Student: How does a binder grip a site that combines a strand's backbone, which needs hydrogen-bond partners, with greasy side chains bordered by charges? That is the problem posed by competence protein CoiA from Leuconostoc mesenteroides.

The target sequence is: MIIACDSNKKYVRADEANKRNNYFCPGCHEKVILKNGEVKQKHFSHCAGAACVTFTENESMQHLSGKLQLASKLQYYGDVQIEAVLPEIQQRPDILLIHNHKRIAIEYQCSPISQKKLDMRNKGYFAENIHVIWDFRANLF

The starting minibinder, 67 residues long, is: MKIIKAEEIIELFKNKEDAKEVLEILEDVFGVSNDDIIEFYSPDDENPDYPSIIIKKKDGDAPFPPQ

Backbone model:
């Protein structure tokens, strides 16, 4: 995760976070750990044995880095929200771009996804008038 | 679901200005040229207001690989 909540329920980026502060998952509200290694992309992780069912996933460095590179380029097209929580559909696209009052979700898919899950996520975006772009980086299966 | 060239989204989107903006994003951000193949998905083929666009890249490539 690149984005977590602070104790005031404000969203904070991992690269702007202070290791002395407490941070929480935007979905399950459990405490998350700032991972701040010099050779790794700064990110938040759930603690071992966390029971988060919404946002508790092991993220590859490819996924974290690619998400940030996409966000950096997309900022020239409008307002960019990394890991934007959409509570009305219980979804969190990797990036939400807001351009000319229209929303475009960006899904950077580095692992396999079933057609059923893809259809369900697309239906959520369709219901909220959100365009979606899927960037698939997974191996052939 | 349809397998199309990226430029063909202009003919399939209901809003032509949206299609042009998406094509610019596909090229500038995702490295997809007009002739590249994409998958185009809409649950309502008669009124595709907010279609999904699916780009399949080589495994392990960065979002903007050098060629």
């Amino acid at each position: 995760m690149i984005i977590a909540c602070d104790s005031n329920k404000k969203y904070v980026r991992a690269d702007e976070a202070n290791k002395r502060n407490n941070y929480f998952c935007p979905g399950c509200h459990e405490k998350v750990i700032l991972k701040n290694g010099e050779v790794k992309q700064k990110h938040f992780s759930h603690c071992a044995g966390a029971a988060c069912v919404t946002f508790t996933e092991n993220e590859s460095m490819q996924h974290l880095s690619g998400k940030l590179q996409l966000a950096s380029k997309l900022q020239y097209y409008g307002d960019v929200q990394i890991e934007a929580v959409l509570p009305e559909i219980q979804q969190r696209p990797d990036i939400l771009l807001i351009h000319n009052h229209k929303r475009i979700a960006i899904e950077y898919q580095c692992s396999p996804i079933s057609q059923k899950k893809l259809d369900m996520r697309n239906k959520g975006y369709f219901a909220e008038n959100i365009h979606v772009i899927w960037d698939f980086r997974a191996n052939l299966f | 679901m349809k397998i199309i060239k990226a430029e063909e989204i202009i003919e399939l989107f209901k809003n032509k200005e949206d299609a042009k903006e998406v094509l610019e994003i596909l090229e500038d951000v995702f490295g997809v040229s007009n002739d590249d193949i994409i998958e185009f998905y809409s649950p309502d083929d008669e009124n595709p207001d907010y279609p999904s666009i699916i780009i399949k890249k080589k495994d392990g490539d960065a979002p903007f690989p050098p060629q």

Tutor: It uses both a strand and a helix. The binder's third strand pairs with the target backbone at Val132, Trp134 and Phe136, while its second helix lies against target side chains including Leu70, Tyr77 and Ile133. Every structure and binding effect we discuss is a computer prediction, not a measurement. Each design is made from, and compared with, the best one so far, which we call the template.

Student: What does p.Ile53Glu do in the third strand?

Tutor: Predicted binding is far weaker. Binder Ile53 makes backbone hydrogen bonds with target Val132 and Trp134, but with glutamate the binder cannot be placed reliably. Glutamate has the same backbone groups, so the likely trouble is its charge in greasy surroundings, or its lower preference for strands.

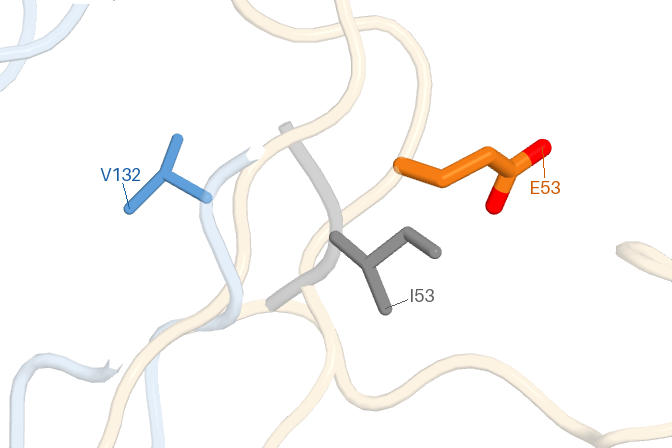
The p.Ile53Glu variant is laid onto the template's pose near target Val132, with the old side chain gray, the new one orange and the target blue. In every panel, a dashed line is a polar contact in that particular model; some don't hold up in repeat predictions, and the text doesn't count them.

Student: And the loop edits p.Asp49Val + p.Tyr50Trp?

Tutor: The pair is predicted to be harmless but no help, so the template stays. Binder Tyr50 rests against target Asn129, Ile130 and His131, whereas tryptophan meets Lys102 and His131, hydrogen-bonding to the latter. Binder Val49 finds no lasting partner, and Phe13 and Ser52 lose contacts, so gains and losses may cancel.

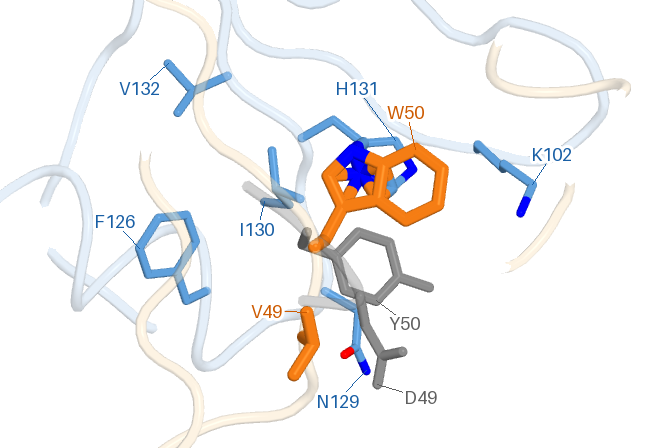
The edits p.Asp49Val + p.Tyr50Trp are shown with target Lys102, Asn129, Ile130 and His131.

Student: How does p.Val29Glu + p.Gly60Leu fare?

Tutor: It is a poorer predicted binder. In the binder's second helix, Glu29 touches target Lys73, Leu74 and Tyr77 just as valine does, while loop position 60 has no stable contact either way. Partly burying a carboxylate may cost more than the nearby lysine repays, though losing a flexible glycine could also matter.

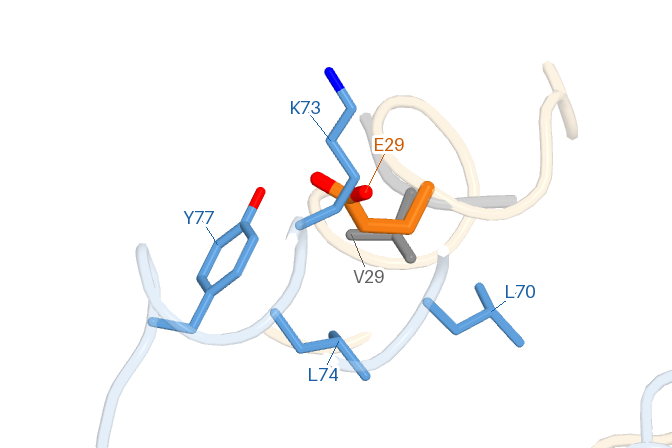
The edit p.Val29Glu appears among target Leu70, Lys73, Leu74 and Tyr77.

Student: What about two lysines, p.Asp18Lys + p.Pro51Lys?

Tutor: Predicted affinity decreases. Asp18, in the binder's helix, forms a salt bridge with target Lys102, and the edit leaves two positive charges side by side. Binder Lys51 gains hydrogen bonds to target Asn129 and Val132, but these apparently fail to offset the repulsion and the packing lost elsewhere.

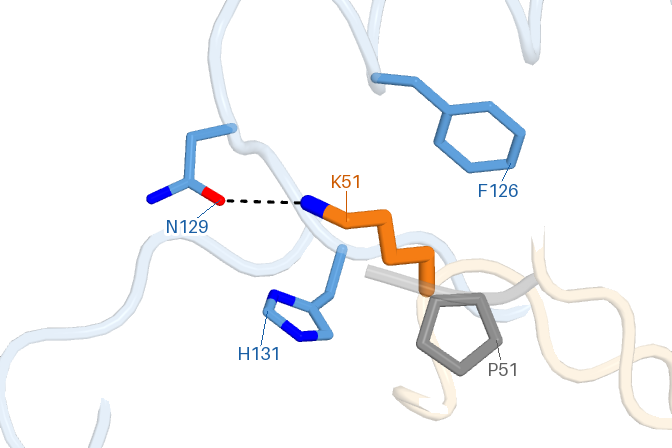
The edit p.Pro51Lys is shown beside target Phe126, Asn129 and His131.

Student: What follows from p.Phe30Leu + p.Pro63Ala?

Tutor: The modelled interface deteriorates. From the helix, binder Phe30 reaches target Leu70, Ile106, Ile133 and Asp135, while leucine reaches only Leu70. Binder Pro63 merely grazes the target, so the missing ring is the likelier cause, although the edits are not separated.

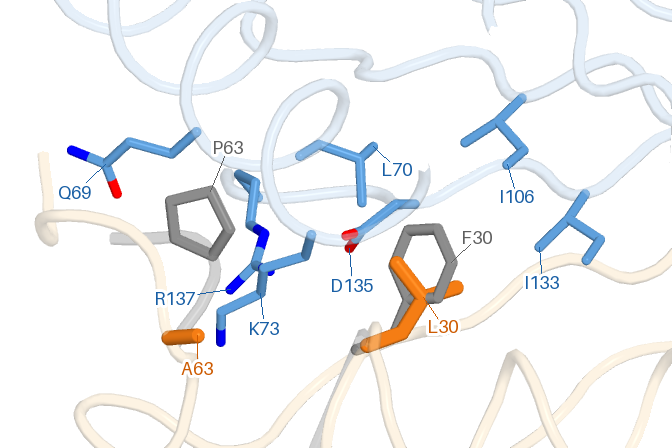
The edits p.Phe30Leu + p.Pro63Ala appear with target Leu70, Ile106, Ile133, Asp135 and Arg137.

Student: And p.Tyr50Phe + p.Asp59Asn, both in loops?

Tutor: Together they are predicted to be harmful. The binder shifts, and its Phe50 settles against target His99, Lys102, Ile104, His131 and Ile133. However, binder position 59 loses its hydrogen bond to target Asn139, and binder Asp18 loses its salt bridge. One residue can gain neighbours while the whole interface suffers.

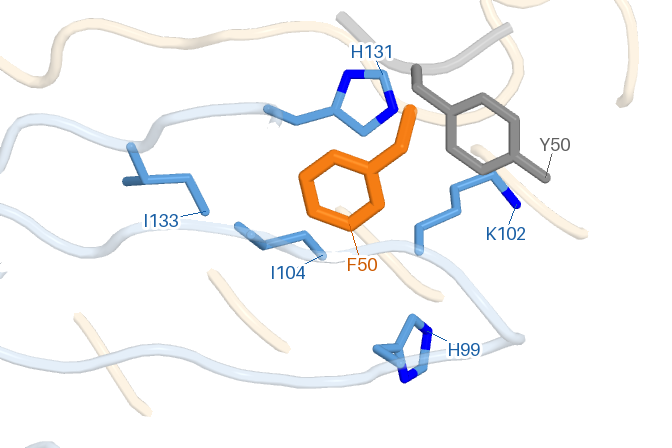
The edit p.Tyr50Phe is shown near target His99, Lys102, Ile104, His131 and Ile133, with the old binder laid onto the new pose.

Student: What does p.Glu21Val do in the helix?

Tutor: Predicted binding is stronger, and this design becomes the template. Binder Glu21 lies against target His99 and hydrogen-bonds to Asn100, while valine keeps only the His99 contact. Binder Lys57 also loses its backbone bond to target Phe136, so the contacts do not explain the gain. Perhaps a small nonpolar group is cheaper to shield from water here than a carboxylate.

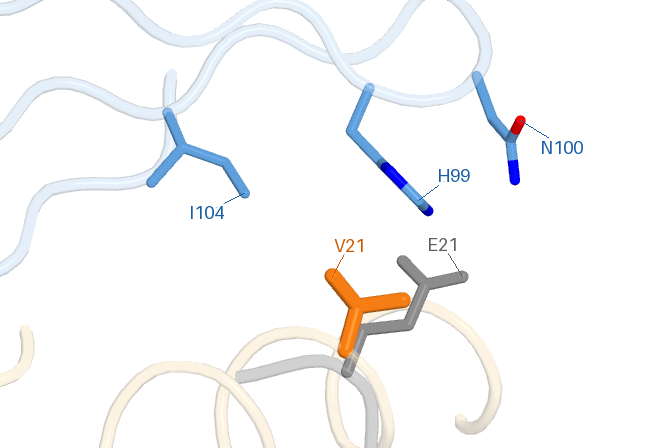
The edit p.Glu21Val sits near target His99, Asn100 and Ile104.

Student: With Val21 carried forward, what about p.Asp49Val + p.Phe64Gln?

Tutor: This is a poorer predicted binder. In this template, the binder's loop residue Phe64 lies against target Gly66, Gln69 and Tyr108, and neither new residue holds a contact. Since Val49 also occurs in the earlier neutral pair, suspicion falls mainly on losing the ring.

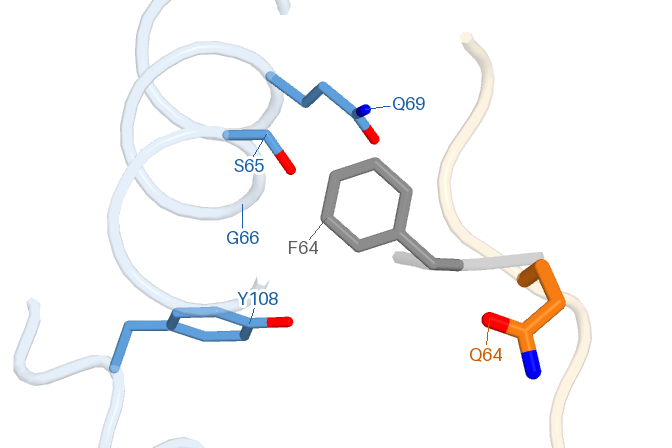
The edit p.Phe64Gln is drawn with target Ser65, Gly66, Gln69 and Tyr108.

Student: How about p.Leu26Phe + p.Phe64Ile?

Tutor: Predicted affinity decreases sharply. Binder Phe26 touches target Ile133 from the helix, as leucine does, but Ile64 loses the ring's contacts and binder Ile53 comes away from target Ile133. Being greasy seems insufficient at position 64, and extra bulk at 26 may disturb neighbouring packing.

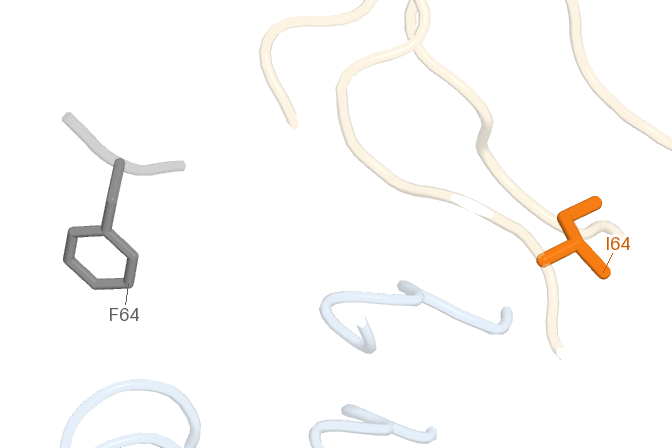
The edit p.Phe64Ile is shown with the old binder laid onto the new pose and no target residue close enough to draw.

Student: And p.Leu26Trp + p.Lys57Glu?

Tutor: The modelled interface deteriorates greatly. The binder's loop residue Glu57 meets target Arg137 and hydrogen-bonds to the backbone of Ala138, but binder Trp26 loses target Ile133 and the binder repositions. Both designs with a ring at 26 fare badly, which suggests limited room, though each carries another edit.

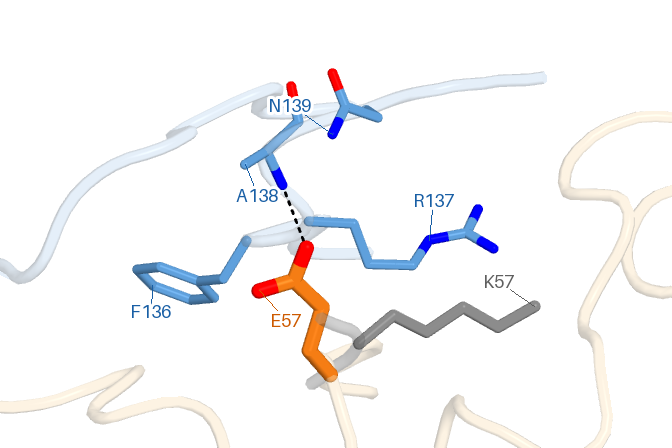
The edit p.Lys57Glu appears beside target Phe136, Arg137, Ala138 and Asn139.

Student: What happens with p.Ser52Ala in the third strand?

Tutor: Predicted affinity is essentially unchanged, and the template keeps serine. The binder trades a hydrogen bond to target Asn122 for packing against Phe126, so that hydroxyl appears dispensable.

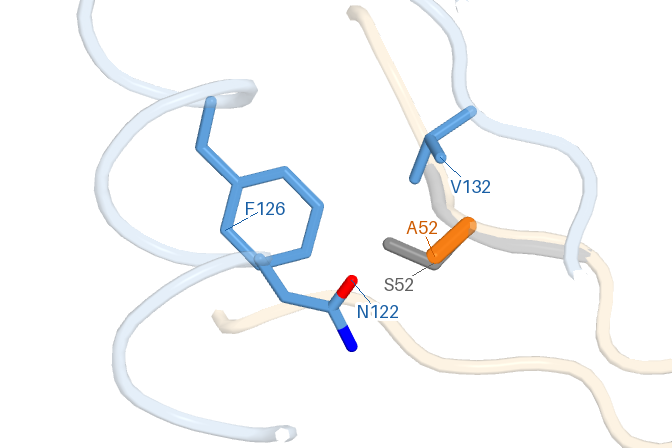
The edit p.Ser52Ala is shown with target Asn122, Phe126 and Val132.

Student: What about two methionines, p.Ile25Met + p.Ile55Met?

Tutor: Predicted binding is weaker. In the helix, binder Met25 keeps target Tyr77 and adds Leu97. In the strand, binder Met55 retains the backbone bonds to target Trp134 and Phe136, but its packing moves from Ile133 to Asp135. Binder Leu26 also loses target Ile133, so poorer coverage of that greasy residue may be responsible.

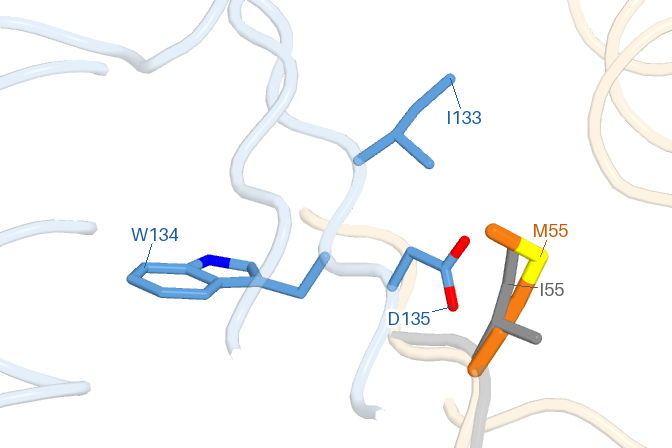
The edit p.Ile55Met lies alongside target Ile133, Trp134 and Asp135.

Student: And p.Ile55Ala alone?

Tutor: That edit is predicted to be harmful. Binder Ala55 keeps the backbone bond to target Trp134, but loses the one to Phe136 and the packing against Ile133. A larger side chain that favors strands probably helps hold the backbone in position for pairing.

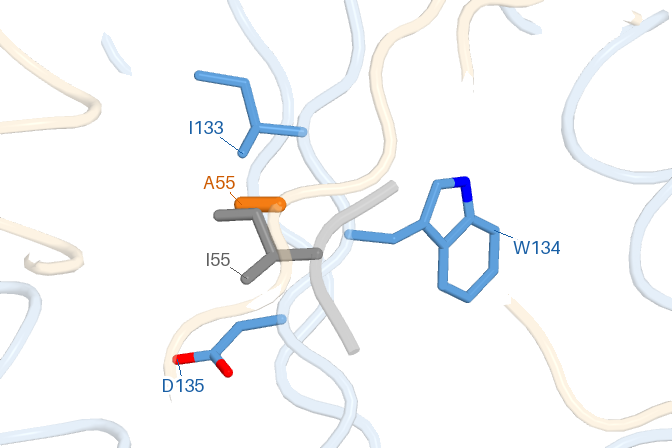
The edit p.Ile55Ala is drawn with target Ile133, Trp134 and Asp135.

Student: What comes of the loop edits p.Phe13Leu + p.Asp61Asn?

Tutor: The design is a poorer predicted binder. Binder Phe13 leans on target His131, a contact leucine does not sustain, while position 61 only brushes target Arg137 before and after. That points toward the lost contact between rings, without isolating it.

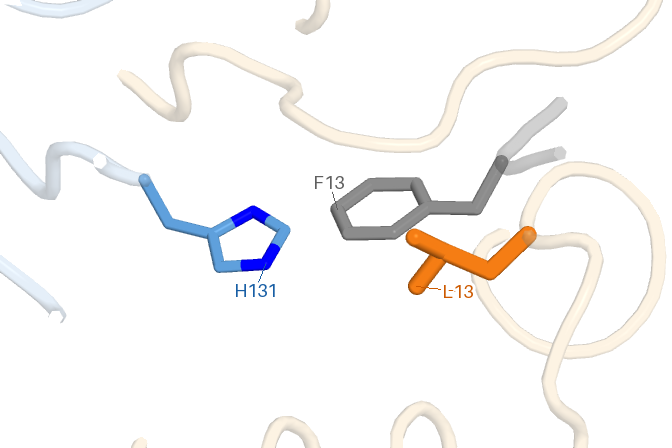
The edit p.Phe13Leu is shown near target His131.

Student: How does p.Val22Ile + p.Lys56Pro turn out?

Tutor: The modelled interface improves, and both edits enter the template. In the helix, binder Val22 scarcely reaches target Ile133, whereas isoleucine, one carbon larger, rests on both His131 and Ile133. Binder Pro56 largely gives up lysine's packing against target Phe136 and Leu140, but binder Ile55 gains target Asp135 and Arg137, and binder Phe30 gains a backbone hydrogen bond to Arg137. Isoleucine may fill a gap while proline stiffens the loop, but neither can take sole credit.

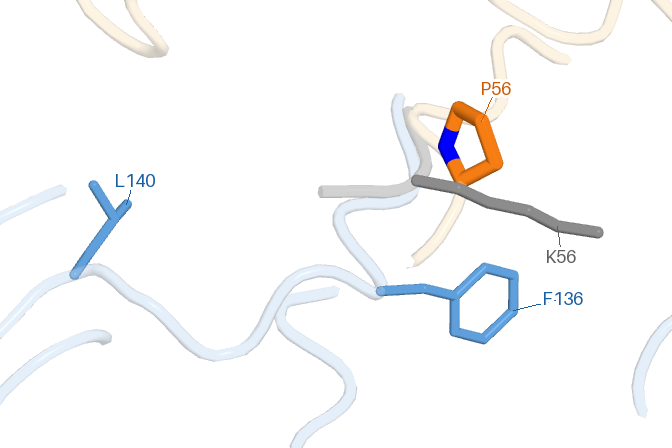
The edit p.Lys56Pro appears with target Phe136 and Leu140.

Student: On that template, what does p.Glu24Lys + p.Ile55Lys do?

Tutor: Predicted binding stays about level, so neither edit is kept. Binder Lys24 leans on target Tyr77 from the helix. Binder Lys55 preserves the strand pairing and forms a salt bridge with target Asp135, but also approaches the positive Arg137. Attraction and repulsion may roughly balance.

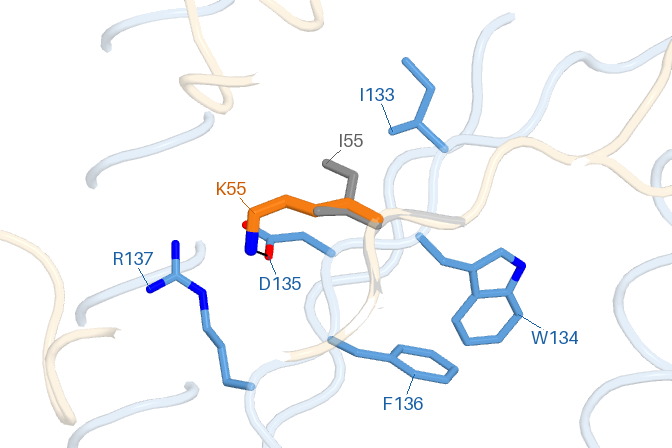
The edit p.Ile55Lys is shown along target Ile133, Trp134, Asp135, Phe136 and Arg137.

Student: And p.Asn15Phe + p.Ile25Asp?

Tutor: It is a far poorer predicted binder. The pose changes, with the binder's loop residue Phe15 lying against target Phe126, Asn129, Ile130 and His131, while binder Phe13 and Asp18 lose their hold on His131. Binder position 25 leaves target Tyr77 and hydrogen-bonds to His99. The new ring may displace useful contacts, and aspartate is probably a poor substitute for isoleucine against an aromatic face.

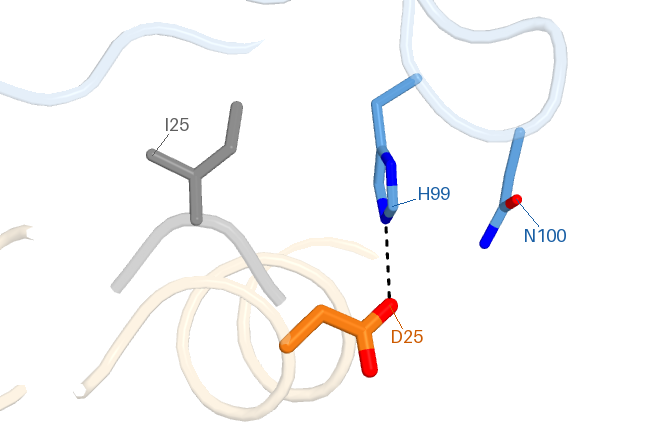
The edit p.Ile25Asp is shown near target His99 and Asn100, with the old binder laid onto the new pose.

Student: Which design is best overall?

Tutor: The one carrying p.Glu21Val + p.Val22Ile + p.Lys56Pro. It is a far better predicted binder than the start, and its interface is modelled with confidence.

Its sequence is: MKIIKAEEIIELFKNKEDAKVILEILEDVFGVSNDDIIEFYSPDDENPDYPSIIIPKKDGDAPFPPQ

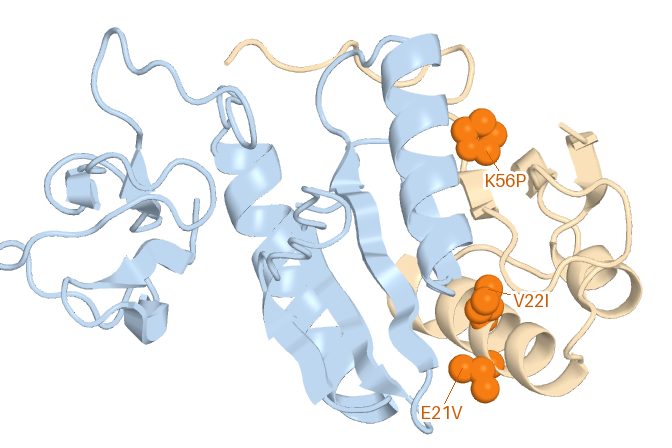
The whole final complex shows the target in pale blue and the binder in pale orange, with side chains that differ from the start as orange spheres.

Student: So what does this target want from a binder?

Tutor: The predictions favor a paired strand backed by a largely nonpolar helix face. Binder Ile53 and Ile55 bond to the target backbone, while Ile54 lies against target Trp134 and Phe136. Position 55 tolerates lysine in one paired design, and 52 accepts serine or alanine.

On the binder's helix, they favor Asp18 opposite target Lys102, branched nonpolar side chains at 21, 22, 25 and 29, and the Phe30 ring against target Leu70, Ile106 and Ile133. In the binder's loops, they favor phenylalanine at 13 and 64, tyrosine or perhaps tryptophan at 50, and Pro56 in company with Ile22.

They argue most directly against glutamate at binder position 53 and alanine at 55. With less certainty, because those edits come in pairs, they also discourage acids at 25 and 29, lysine at 18, aromatic bulk at 26, and removing the rings at 13, 30 and 64.